How can a binder grip a site made largely of loops, where small polar side chains and charges surround a few nonpolar surfaces? Covering a polar group costs it its water, so packing must be balanced with hydrogen bonding. The target here is a general stress protein from Bacillaceae, and the binder is a helical minibinder of 91 residues. All structures and outcomes come from computational prediction, and real binding may differ.

Target: MSLIQLQNEQDWNLVKEQKKRLIIMKNSTTCPVSHEAFKEYQKFASENEEETLYYLNVQDSRPLSNLIADQTGVKHESPQVLIFEDDTVVWHDSHWNITNKKLTQANEKTKA

Starting binder: DDLDEEEEAALLAEYGGDDEEFRRYFRIFRRLFRRLVRRRGIRNRRRIRRLYRRLLRLFIMYMRFLRENGLEPNENMLYDLEDAMEWEFDQ

Each trial makes substitutions in the reference, the best design so far. Residues belong to the binder unless marked as the target's.

Q: Trial 1 makes L58R and E88Q. L58 in helix 3 grazes target V33, and E88 in helix 4 grazes target W96. True or false: the variant is predicted to outperform the reference.

A: False, it falls far short, with no reliable pose. A charge beside nonpolar V33 may be costly, but the two effects cannot be separated. The starting design remains the reference.

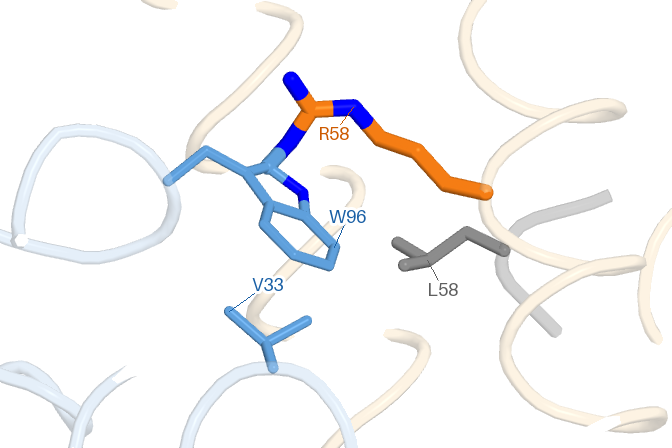
L58R near target V33 and W96, with the old side chain gray, the new one orange and target residues blue. Only one of the repeated predictions is pictured each time, with dashes for its possible hydrogen bonds; the description keeps to bonds found in a majority of the models.

Q: Trial 2 makes M61G and L71G. M61 in helix 3 rests against target P32 and W96, while loop residue L71 brushes target T29 and T30. Is the binder expected to attach better?

A: No, less well, and the model cannot place it with confidence. Glycine probably removes packing and loosens the backbone. Neither substitution is kept.

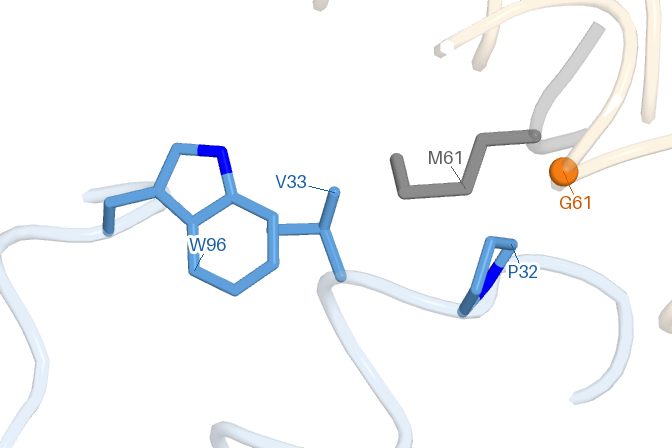
M61G near target P32, V33 and W96.

Q: Trial 3 makes F65W and E86D. F65 in helix 3 covers target T30, C31, P32 and H35, and E86 in helix 4 forms a salt bridge with target K75. Does predicted binding go up, down or stay flat?

A: Flat, so the reference stands. W65 covers the same patch, but the shorter D86 loses the bridge. M61 also loses its packing, perhaps offset by a new hydrogen bond from D83 to target H95.

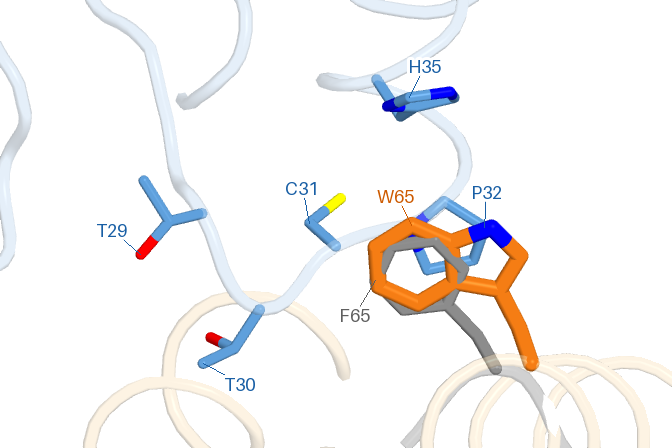
F65W with target T30, C31, P32 and H35.

Q: Trial 4 makes N69R in helix 3 and D90R in helix 4, where neither old residue has a steady contact. True or false: the variant should beat the reference in the model.

A: True, and it becomes the reference. R69 hydrogen-bonds to target H35, and R90 forms a salt bridge with target E77 despite the like charge of target K75 nearby. Arginine's reach probably helps, though neither substitution is tested alone.

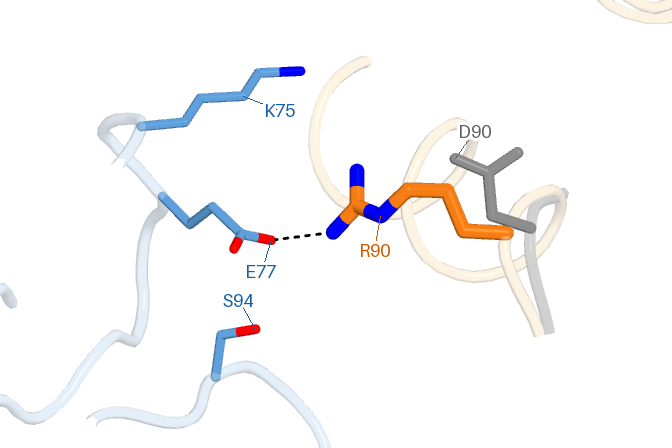
D90R with target K75, E77 and S94.

Q: Trial 5 makes A84S in helix 4, where the alanine just brushes target H95. Does the model have the binder attaching better?

A: Yes, much better, and S84 is carried forward. It lightly touches target C31, V33 and H95. A small hydroxyl may suit this partly polar spot, but the contacts do not explain so large a gain.

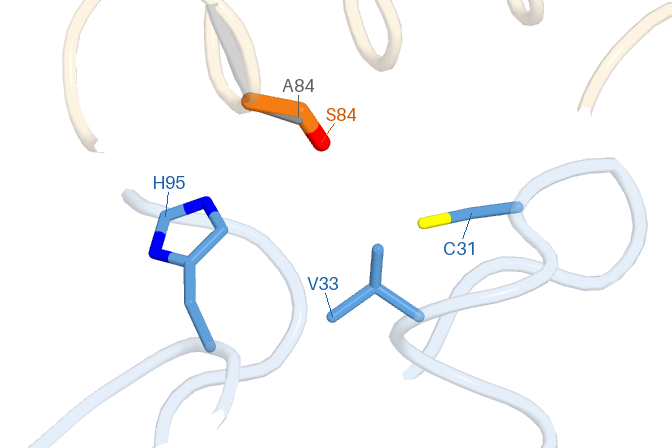
A84S with target C31, V33 and H95.

Q: Trial 6 makes M77H in helix 4, where the methionine grazes target T30. Up, down or flat for computed binding?

A: Down, so M77 stays. H77 packs against target T30, but L66 loses its own contact there and R69 loses its bond to target H35. The rigid ring may displace helix 3.

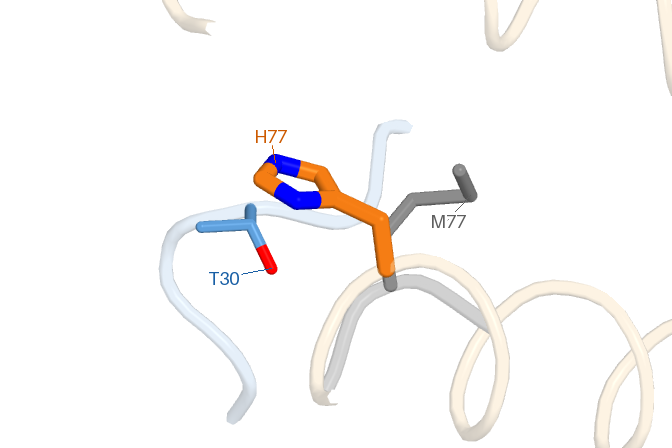
M77H beside target T30.

Q: Trial 7 makes S84T and W87H in helix 4. S84 skims target C31, V33 and H95, and W87 lies against target H95 and W96. True or false: the variant is predicted to do better.

A: False, it does far worse and is dropped. Both new residues pack against target H95, and H87 hydrogen-bonds to it, but position 87 no longer reaches target W96 and R69 loses its bond. The smaller ring or threonine's extra methyl could be responsible.

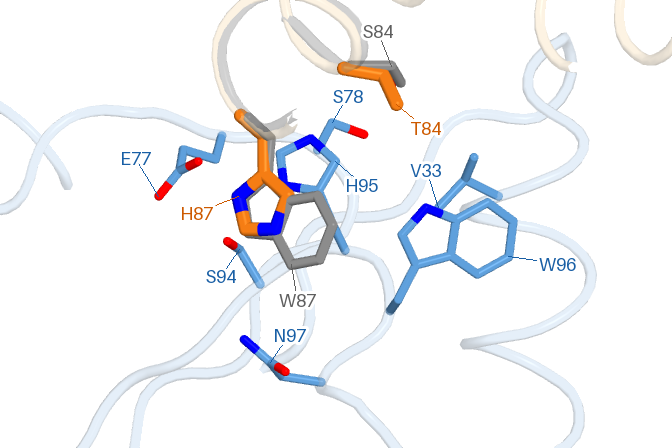
W87H and S84T with target V33, H95 and W96.

Q: Trial 8 makes Y79R and S84D in helix 4. Y79 grazes target R62, and S84 has its light contacts with target C31, V33 and H95. Is attachment expected to improve?

A: No, it weakens, and the reference holds. R79 presses against the like-charged target R62, while D84 packs against target V33 and H95 and hydrogen-bonds to the latter. Repulsion or a partly buried carboxylate may outweigh that bond.

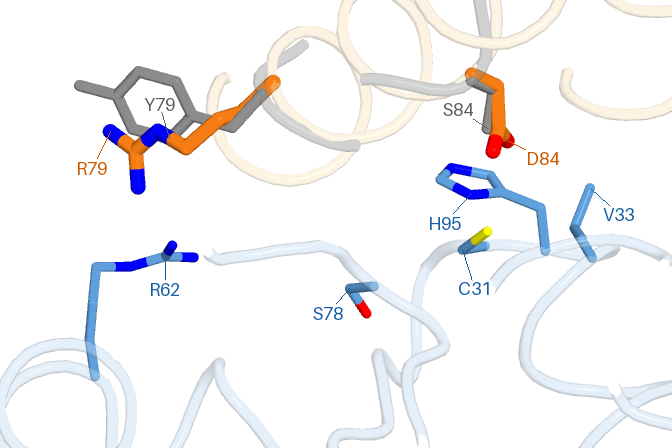
S84D and Y79R with target V33, R62 and H95.

Q: Trial 9 makes M61F, N76T and Y79Q. M61 lies against target P32 and W96. In helix 4, N76 hydrogen-bonds to target R62, which Y79 grazes. Is predicted binding up, down or flat?

A: Up, and all three enter the reference. F61 keeps methionine's partners, Q79 takes over the bond to target R62, and T76 makes only glancing contacts. M77 now packs against target T30, while D83 leaves target E77 and S78. Neutral glutamine beside the arginine and relief of repulsion between two acids may both help.

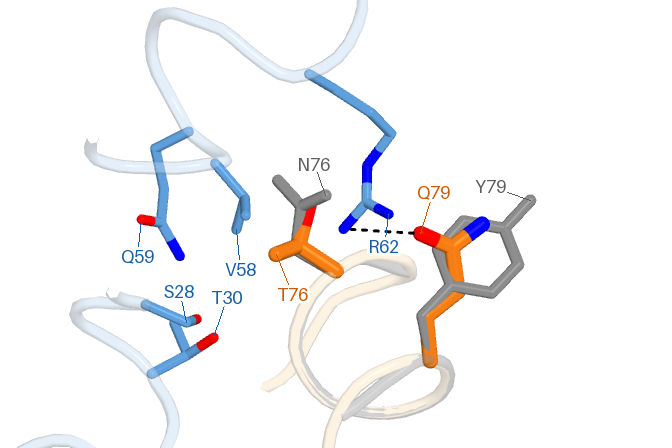
N76T and Y79Q with target S28, T30, V58, Q59 and R62.

Q: Trial 10 makes Y62S and E75Q. Y62 in helix 3 covers target C31 and P32, while E75 in helix 4 has no lasting contact. True or false: the model favors the variant.

A: False, it is far worse and is discarded. S62 reaches only target P32, Q75 still has no partner, and F61, R69 and M77 each lose a contact. Losing the ring is the likelier cause.

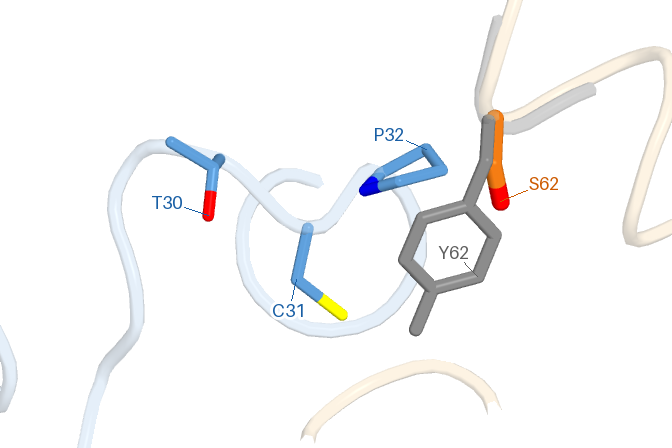
Y62S with target T30, C31 and P32.

Q: Trial 11 makes F61Y, Y62K and S84P. F61 meets target P32 and W96, Y62 covers target C31 and P32, and S84 skims target C31, V33 and H95. Is the binder predicted to attach better?

A: No, far less well, and no dependable pose emerges. Added polarity at a nonpolar patch or proline's disruption of helix 4 could be to blame. The reference is unchanged.

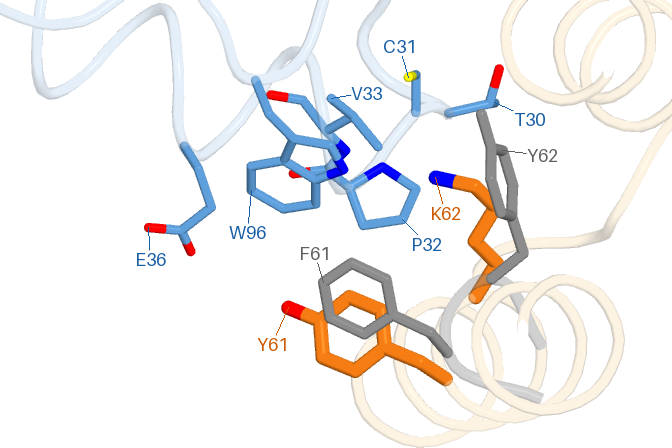
F61Y and Y62K, laid onto the reference's pose, near target C31, P32 and W96.

Q: Trial 12 makes Y62S alone, replacing the ring over target C31 and P32. Up, down or flat in the model?

A: Sharply down, so Y62 stays. Serine again misses target C31, and F61, R69 and M77 lose the same contacts. This substitution is enough to account for trial 10, suggesting that the ring seats its neighbors too.

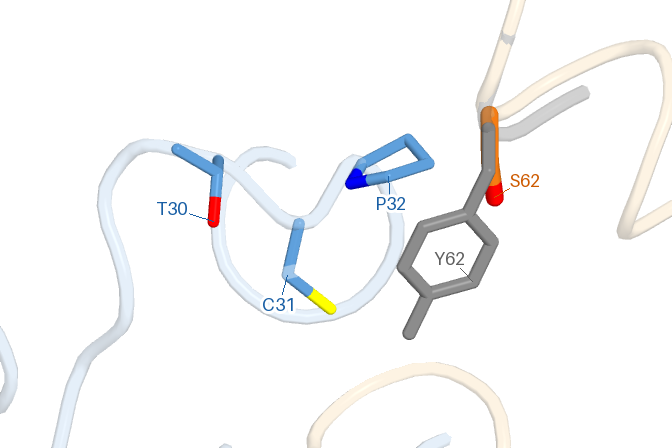
Y62S alone with target T30, C31 and P32.

Q: Trial 13 makes E7L and E88I. E7 in helix 1 has no steady contact, and E88 brushes target W96. True or false: the variant is expected to outperform the reference.

A: False, they tie, and neither substitution is kept. L7 finds no partner. I88 and L58 pack against target W96 and S84 bonds to target H95, but F61 leaves W96 and M77 leaves target T30. Gains and losses seem to cancel.

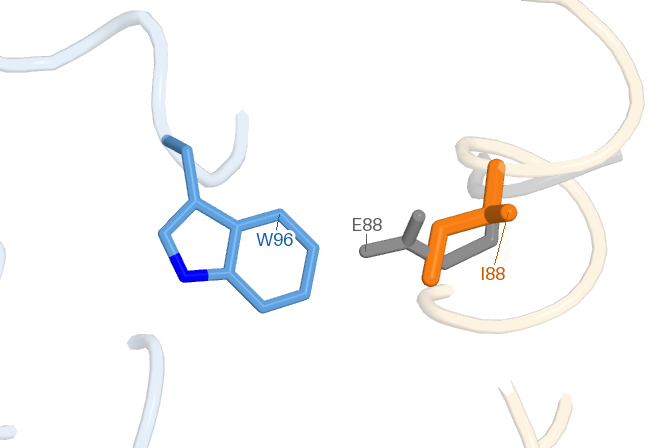
E88I beside target W96.

Q: Trial 14 makes L66A and D80S. L66 in helix 3 rests on target T30, while D80 in helix 4 hydrogen-bonds to target S28 and T30 and packs against target C31. Does modelled attachment improve?

A: No, it is much poorer, and the reference stands. A66 loses contact, S80 keeps only the packing, and Y62 and F65 slip off target C31. Both shorter side chains probably loosen the grip on this loop, in unknown shares.

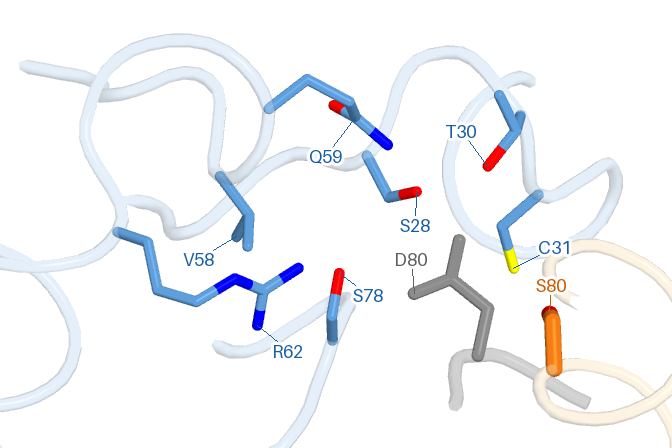
D80S with target S28, T30 and C31.

Q: Trial 15 makes Y62Q and Q79D. Y62 covers target C31 and P32, and Q79 hydrogen-bonds to target R62. Is computed binding up, down or flat?

A: Down, so both are dropped. Q62 touches target P32 and bonds to the backbone of target T30, but misses C31. D79 only grazes target R62 despite its opposite charge, and R69 and M77 lose contacts. Glutamine may be a poor stand-in for the ring, and aspartate too short.

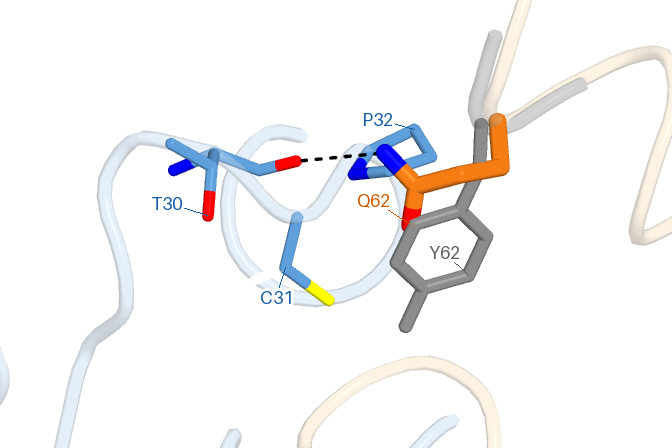
Y62Q with target T30, C31 and P32.

Q: Trial 16 makes F61M, replacing the ring against target P32 and W96. True or false: the variant is predicted to bind better.

A: False, they are about level, and F61 stays. Methionine meets the same residues, so either nonpolar side chain seems to serve. Trial 9's gain therefore probably comes from N76T, Y79Q or both.

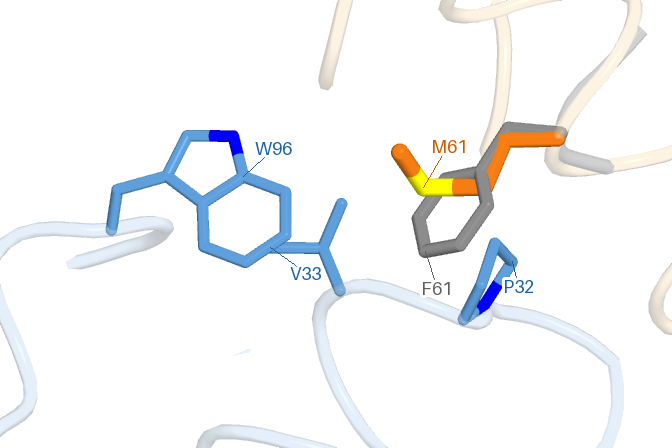
F61M with target P32, V33 and W96.

Q: Trial 17 makes E88I alone, where the glutamate brushes target W96. Is the binder expected to attach better?

A: No, about as before, and E88 stays. I88 and L58 again pack against target W96 as F61 leaves it, and S84 bonds to target H95. Contacts seem to be traded with no net benefit.

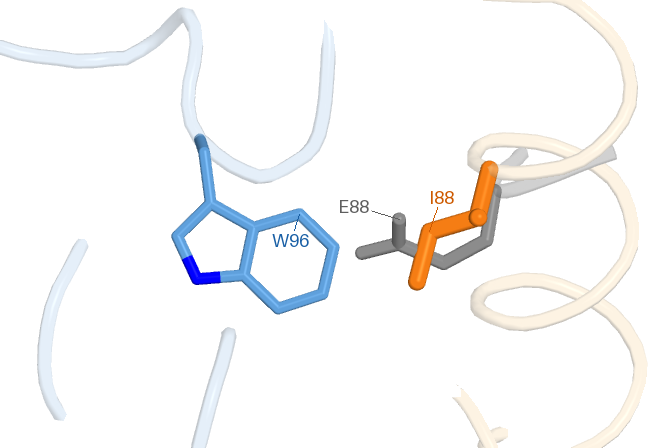
E88I alone beside target W96.

The best design is the one from trial 9, carrying M61F, N69R, N76T, Y79Q, A84S and D90R. It is predicted to bind far better than the start, with a confidently modelled interface.

Final binder: DDLDEEEEAALLAEYGGDDEEFRRYFRIFRRLFRRLVRRRGIRNRRRIRRLYRRLLRLFIFYMRFLRERGLEPNETMLQDLEDSMEWEFRQ

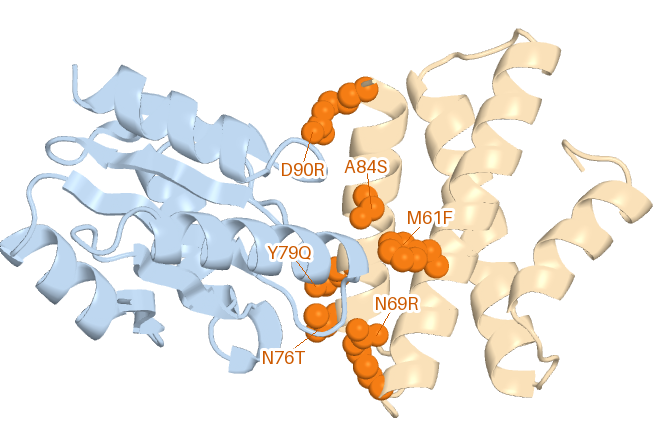
The final complex, with the target pale blue, the binder pale orange and side chains that differ from the start as orange spheres.

The predictions favor broad nonpolar cover from helix 3 over target T30, C31 and P32: phenylalanine or methionine at 61, tyrosine at 62, a large aromatic at 65 and leucine at 66. Helix 4 adds M77 against target T30, D80 bonding to target S28 and T30, and W87 against target H95 and W96. At 84, small polar serine fares best.

Around this core, the favored design uses long polar side chains: R69 for target H35, Q79 for target R62, E86 for target K75 and R90 for target E77. The predictions argue against serine at 62 and histidine at 77. Combined substitutions also suggest, less firmly, avoiding shorter residues at 66, 80 and 87, glycine or proline in the contact helices, and positive charge beside target V33 or R62.